The starting design was a 117-residue nanobody, modelled against a mostly helical patch of a bacterial HAD-IIIA family hydrolase.

Target: MTLEDRAKLVKVFVMDVDGTLTDGAMYYTAAGEYMKRFSTRDGMGVTLLRRAGIIPAIITSEQSEIARSRAEKLGIQHVILGSHDKTASLMGLCDQLSVPIASIAYIGDDINDRNVMQLCGCTACPSDAVTSVREIAHYICKAPGGNGAVREFAELILTAQQQPVTVPERW

Starting design: EVQLVESGGGLVQPGRSLTLSCAASGSISNTDFVGWYRQAPGKQRELVAAILKSMIFYADSVKGRFTISRDNAKNSIYLQMNSLRPEDTALYYCARVDDNDPNRFYWGQGTQVTVSS

All structures and outcomes here were computed, not measured in an assay. Residues were numbered sequentially along each chain, not by an antibody scheme.

Binder residues Phe33 in CDR1 and Ala50, Leu52, Met55 and Phe57 in CDR2 surrounded the target's helical Met91. Nearby, binder Lys53 formed a salt bridge with target Asp95. In CDR3, Asn103 and Phe105 met the target loop at His84 and Asp85. Framework Tyr37 hydrogen-bonded to target Asp85, while Gln44, Arg45 and Leu47 together reached target Thr87, Ile111, Asn115 and Leu119. Each step altered the parent sequence, meaning the best design so far.

## Step 1: position 33

With phenylalanine 33 to tryptophan, interaction with the target was predicted to be disfavoured. Phe33 had rested on target Thr87, Ala88 and Met91. The variant could not be placed reliably, perhaps because the larger ring crowded this helix.

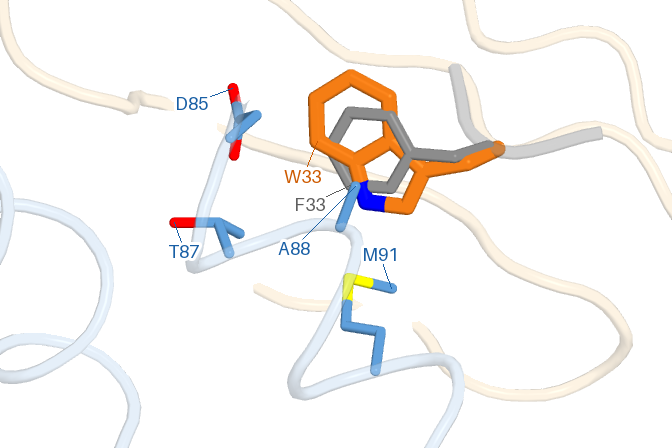
Phenylalanine 33 (gray) to tryptophan (orange), overlaid on the parent pose, with target Asp85, Thr87, Ala88 and Met91 (blue). Each close-up shows one of several predicted models, with close polar atoms joined by dashes; the text counts only contacts that most of the models share.

## Step 2: position 55

As a variant of the unchanged parent sequence, methionine 55 to serine was a weaker predicted binder. Its pose was uncertain, but a short, polar serine probably could not replace methionine's packing against target Met91 and Asp95.

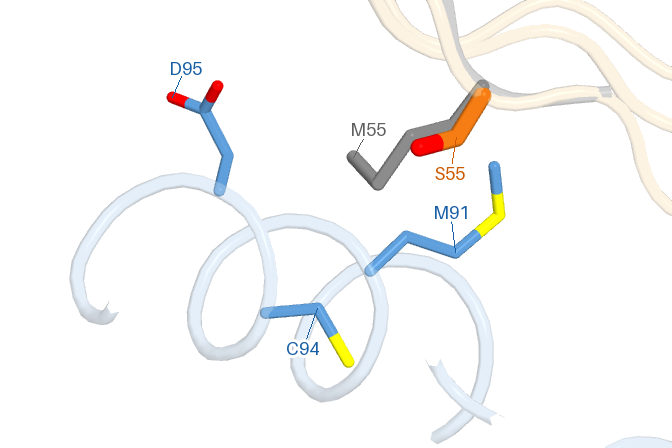
Methionine 55 to serine, overlaid on the parent pose, with target Met91, Cys94 and Asp95.

## Step 3: position 52

Carrying leucine 52 to valine, the binder was impaired in predicted binding. Leu52 had touched target Met91. No clear pose emerged, though valine, also hydrophobic but shorter, may have lacked the reach.

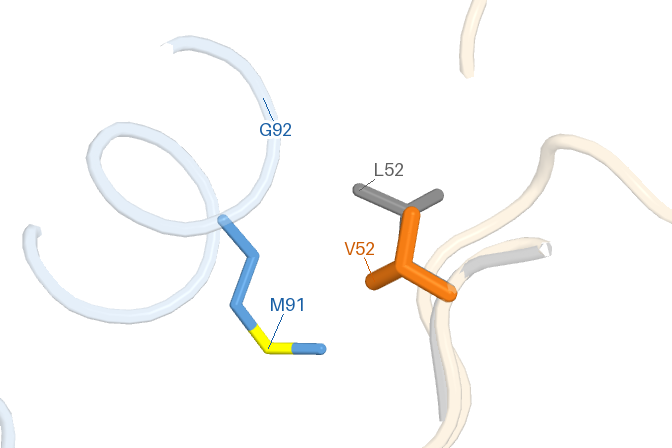
Leucine 52 to valine, overlaid on the parent pose, with target Met91 and Gly92.

## Step 4: positions 57 and 100

Phenylalanine 57 to tyrosine and asparagine 100 to serine were assessed together, and the binder was predicted to underperform the parent sequence. Phe57 had occupied a hydrophobic patch of target Met91, Ile101 and Leu119, while Asn100 in CDR3 had no steady contact. Burying a hydroxyl could have been costly, but the new pose was uncertain and neither substitution was isolated.

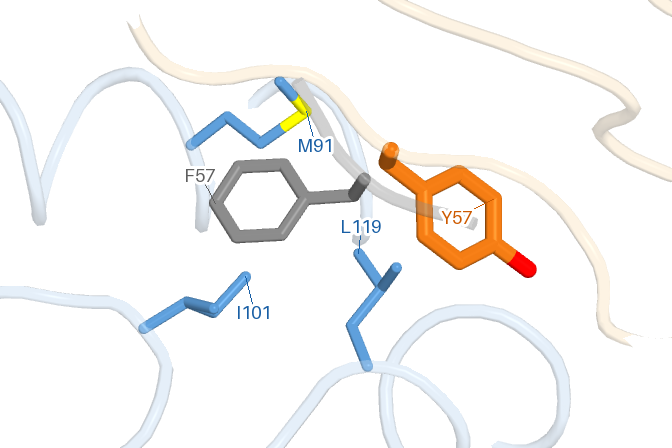
Phenylalanine 57 to tyrosine, with target Met91, Ile101 and Leu119.

## Step 5: positions 33 and 57

With phenylalanine 33 to leucine and phenylalanine 57 to tyrosine, the modelled interaction was disfavoured. Both rings bordering target Met91 changed at once, and without a dependable pose the loss could not be assigned to either.

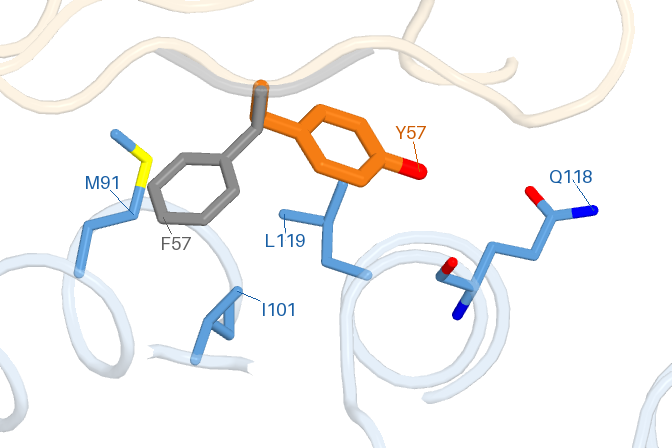
Phenylalanine 57 to tyrosine, overlaid on the parent pose, with target Met91, Ile101, Gln118 and Leu119.

## Step 6: position 33

Alone, phenylalanine 33 to leucine gave a weaker predicted binder. Its contacts were unresolved, but the result suggested that target Thr87, Ala88 and Met91 suited a flat ring better than a branched hydrophobic chain.

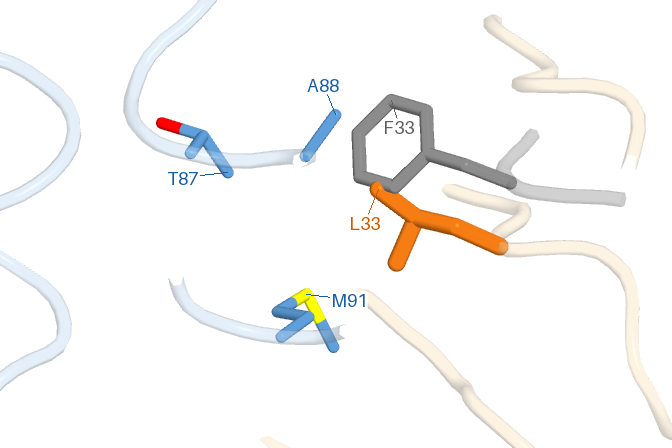
Phenylalanine 33 to leucine, with target Thr87, Ala88 and Met91.

## Step 7: position 103

Carrying asparagine 103 to glycine, the binder was impaired in computed binding. Asn103 had leaned on target His84 and hydrogen-bonded to it through the binder's backbone. The variant's placement was unclear; glycine may have sacrificed that packing or loosened CDR3.

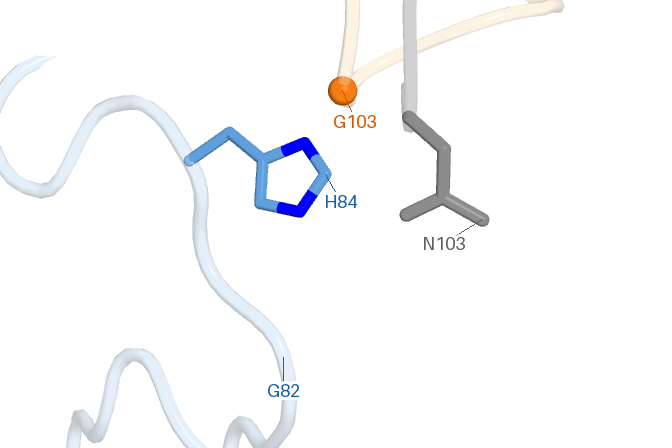
Asparagine 103 to glycine, with target Gly82 and His84.

## Step 8: position 51

When isoleucine 51 to phenylalanine was assessed, the binder was predicted to underperform the parent sequence. Ile51 had only grazed target Met91, and the variant had no reliable pose, so contacts explained little. The added bulk might have distorted CDR2.

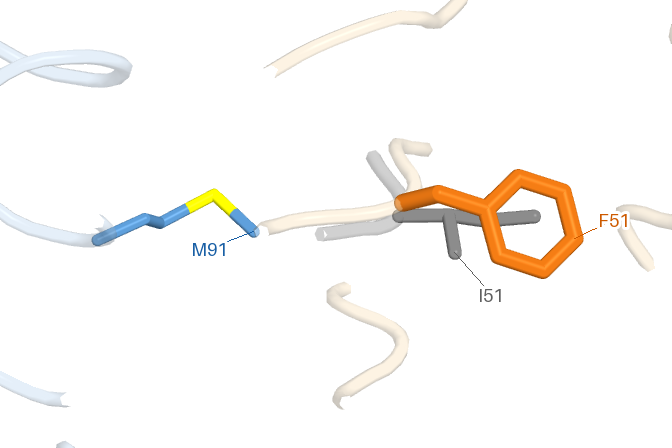
Isoleucine 51 to phenylalanine, overlaid on the parent pose, with target Met91.

## Step 9: positions 50 and 52

With alanine 50 to valine and leucine 52 to tyrosine, interaction was predicted to be disfavoured. Both original side chains had lain against target Met91. Enlarging them together may have overfilled that space, although the new arrangement remained uncertain.

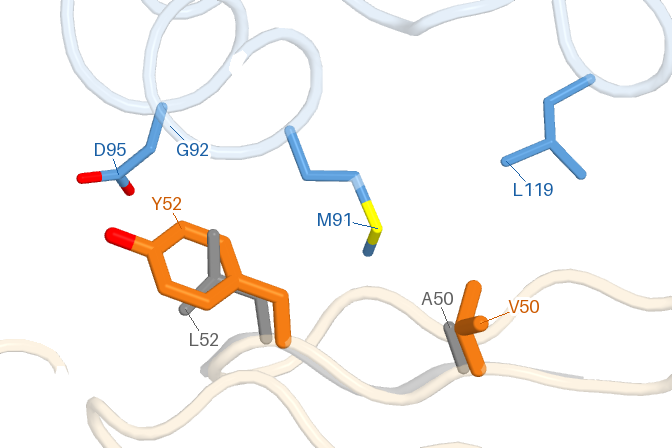
Alanine 50 to valine and leucine 52 to tyrosine, with target Met91, Gly92, Asp95 and Leu119.

## Step 10: position 33

The phenylalanine 33 to lysine variant was a weaker predicted binder. It could not be positioned with confidence, but a flexible, charged side chain plausibly suited target Ala88 and Met91 less than the nonpolar ring had.

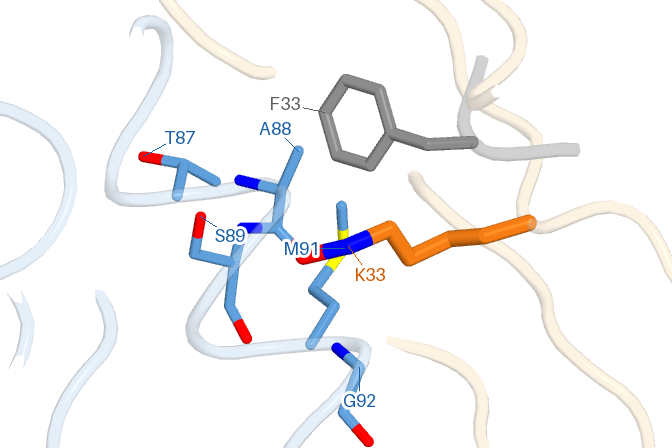
Phenylalanine 33 to lysine, with target Thr87, Ala88, Ser89, Met91 and Gly92.

## Step 11: positions 33 and 57

Carrying phenylalanine 33 to methionine and phenylalanine 57 to tyrosine, the binder was impaired in predicted binding. One neighbour of target Met91 lost its ring and another gained a hydroxyl. Either could have mattered, and no trustworthy pose distinguished them.

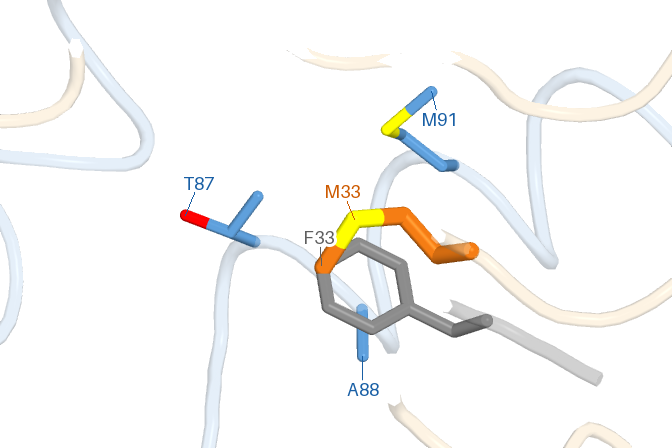
Phenylalanine 33 to methionine, with target Thr87, Ala88 and Met91.

## Step 12: position 53

Assessed with lysine 53 to arginine, the binder was predicted to underperform the parent sequence. Lys53 had both packed against and paired with target Asp95. Arginine's contacts were unresolved, but it kept the charge, suggesting that shape also mattered.

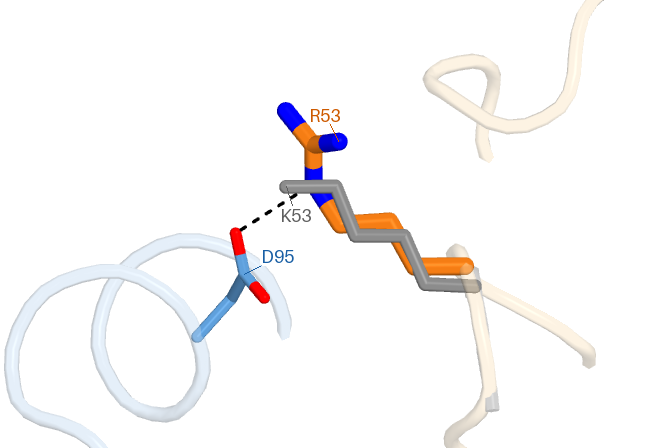
Lysine 53 to arginine, with target Asp95.

## Step 13: position 31

With threonine 31 to serine, interaction was predicted to be favoured, and this variant replaced the starting design as the parent sequence. Neither residue at this CDR1 position touched the target steadily. Elsewhere, binder Phe105 gained packing against target His84, so removing the methyl group probably acted indirectly.

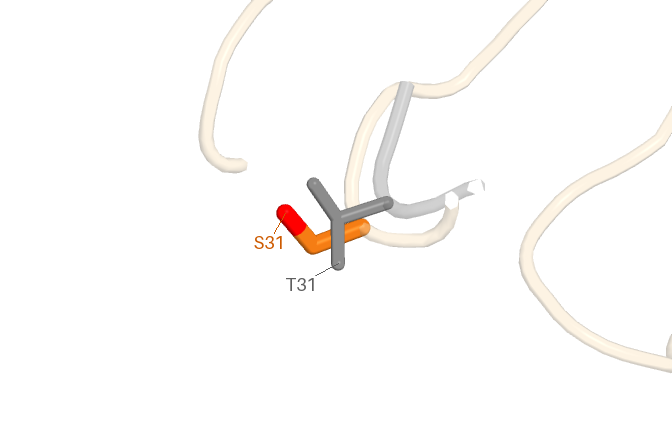
Threonine 31 to serine, with no target residue close enough to draw.

## Step 14: position 33

As a variant of the new parent sequence, phenylalanine 33 to tryptophan was a far weaker predicted binder and was dropped. Again no reliable pose emerged, consistent with tryptophan fitting poorly where phenylalanine had met target Thr87, Ala88 and Met91.

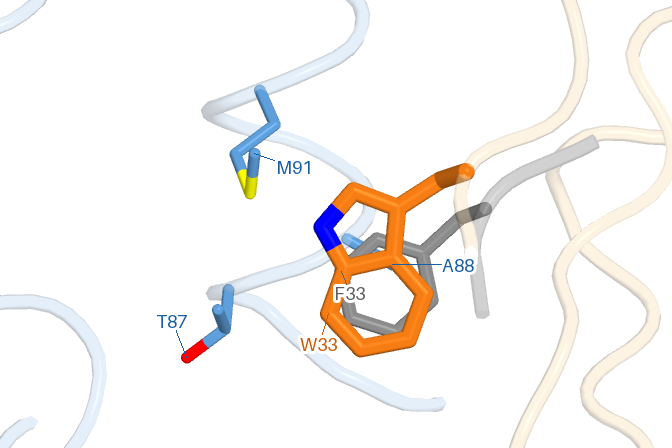
Phenylalanine 33 to tryptophan, with target Thr87, Ala88 and Met91.

## Step 15: positions 52 and 53

Carrying leucine 52 to phenylalanine and lysine 53 to glutamine, the binder was greatly impaired in predicted binding, so the parent sequence stood. The pair added bulk beside target Met91 and removed the charge that had paired with target Asp95. Either could have contributed, and the pose was unsettled.

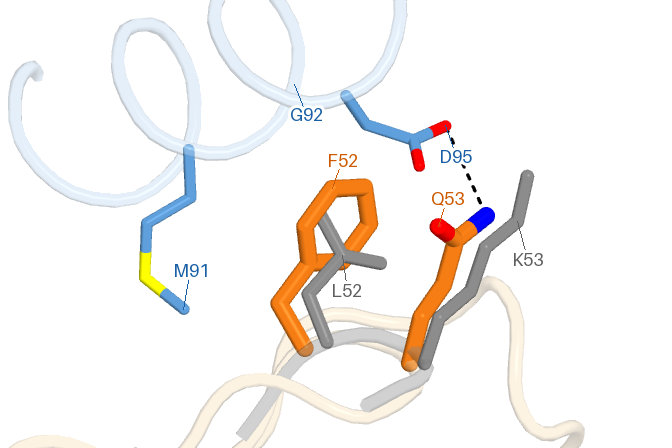
Leucine 52 to phenylalanine and lysine 53 to glutamine, with target Met91, Gly92 and Asp95.

## Step 16: positions 99 and 100

Aspartate 99 to serine and asparagine 100 to serine were assessed together, and the binder was predicted to outperform the parent sequence. Both were kept. Asp99 had lacked steady contact, Asn100 had only brushed target Gly92, and neither serine engaged the target consistently, so contacts did not explain the gain. Ser100's presence here hinted that Tyr57 had caused the loss in step 4, although the backgrounds differed.

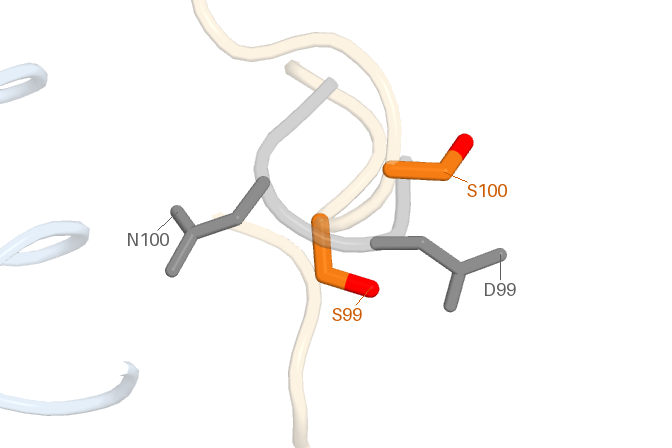
Aspartate 99 to serine and asparagine 100 to serine, with the old binder overlaid on the new pose and no target residue close enough to draw.

## Step 17: position 34

With valine 34 to leucine, interaction was predicted to be strongly favoured, and the substitution was kept. Neither side chain contacted the target steadily, but binder Ser31 gained a hydrogen bond to target Asp95. Leucine may have repacked the nanobody beneath CDR1 and shifted that loop.

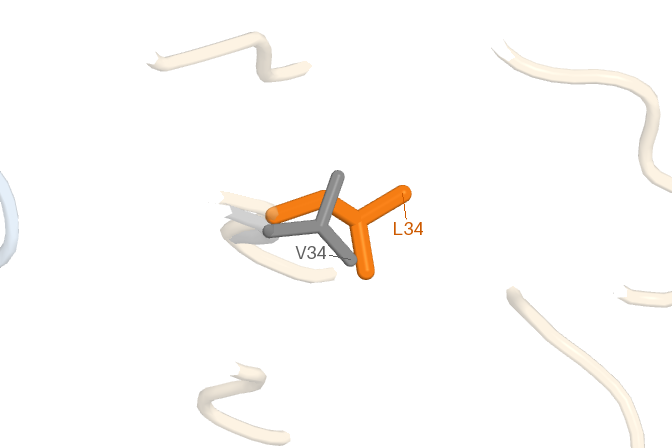
Valine 34 to leucine, with no target residue close enough to draw.

## What the predictions favoured

The best design carried Ser31, Leu34, Ser99 and Ser100. It ranked far above the start and had a confidently predicted interface.

Final design: EVQLVESGGGLVQPGRSLTLSCAASGSISNSDFLGWYRQAPGKQRELVAAILKSMIFYADSVKGRFTISRDNAKNSIYLQMNSLRPEDTALYYCARVDSSDPNRFYWGQGTQVTVSS

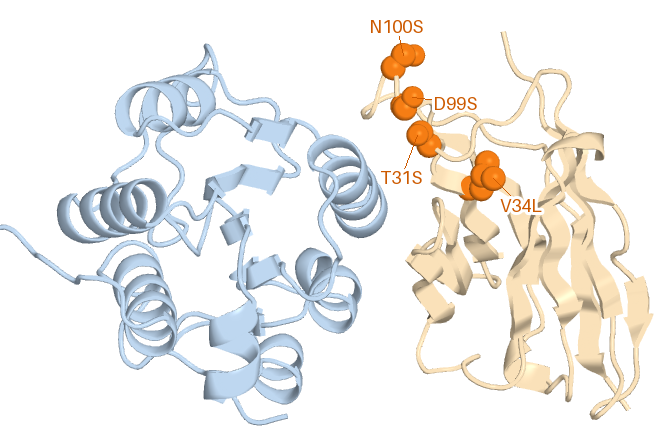
The final complex, with the target pale blue, the binder pale orange and side chains differing from the start as orange spheres.

The predictions favoured a closely fitted hydrophobic cluster around target Met91: phenylalanine at binder position 33, a small alanine at 50, leucine at 52 and a long methionine at 55. Binder Phe57 finished alongside, on target Thr87, Asn115 and Leu119. At the edges, target Asp95 took a salt bridge from Lys53 and a hydrogen bond from Ser31. Binder Tyr37 hydrogen-bonded to target Asp85, Phe105 covered target His84 and Asp85, and Asn103 hydrogen-bonded to the backbone of target Leu81.

The predictions disfavoured every replacement tried alone for binder Phe33, shorter side chains at 52, 55 or 103, phenylalanine at 51 and arginine at 53. Tyrosine at 57, glutamine at 53 and extra bulk at 50 or 52 also looked worth avoiding, though they were tried only in pairs. Predicted binding improved when the contacting side chains were preserved and nearby CDR1 and CDR3 positions changed modestly.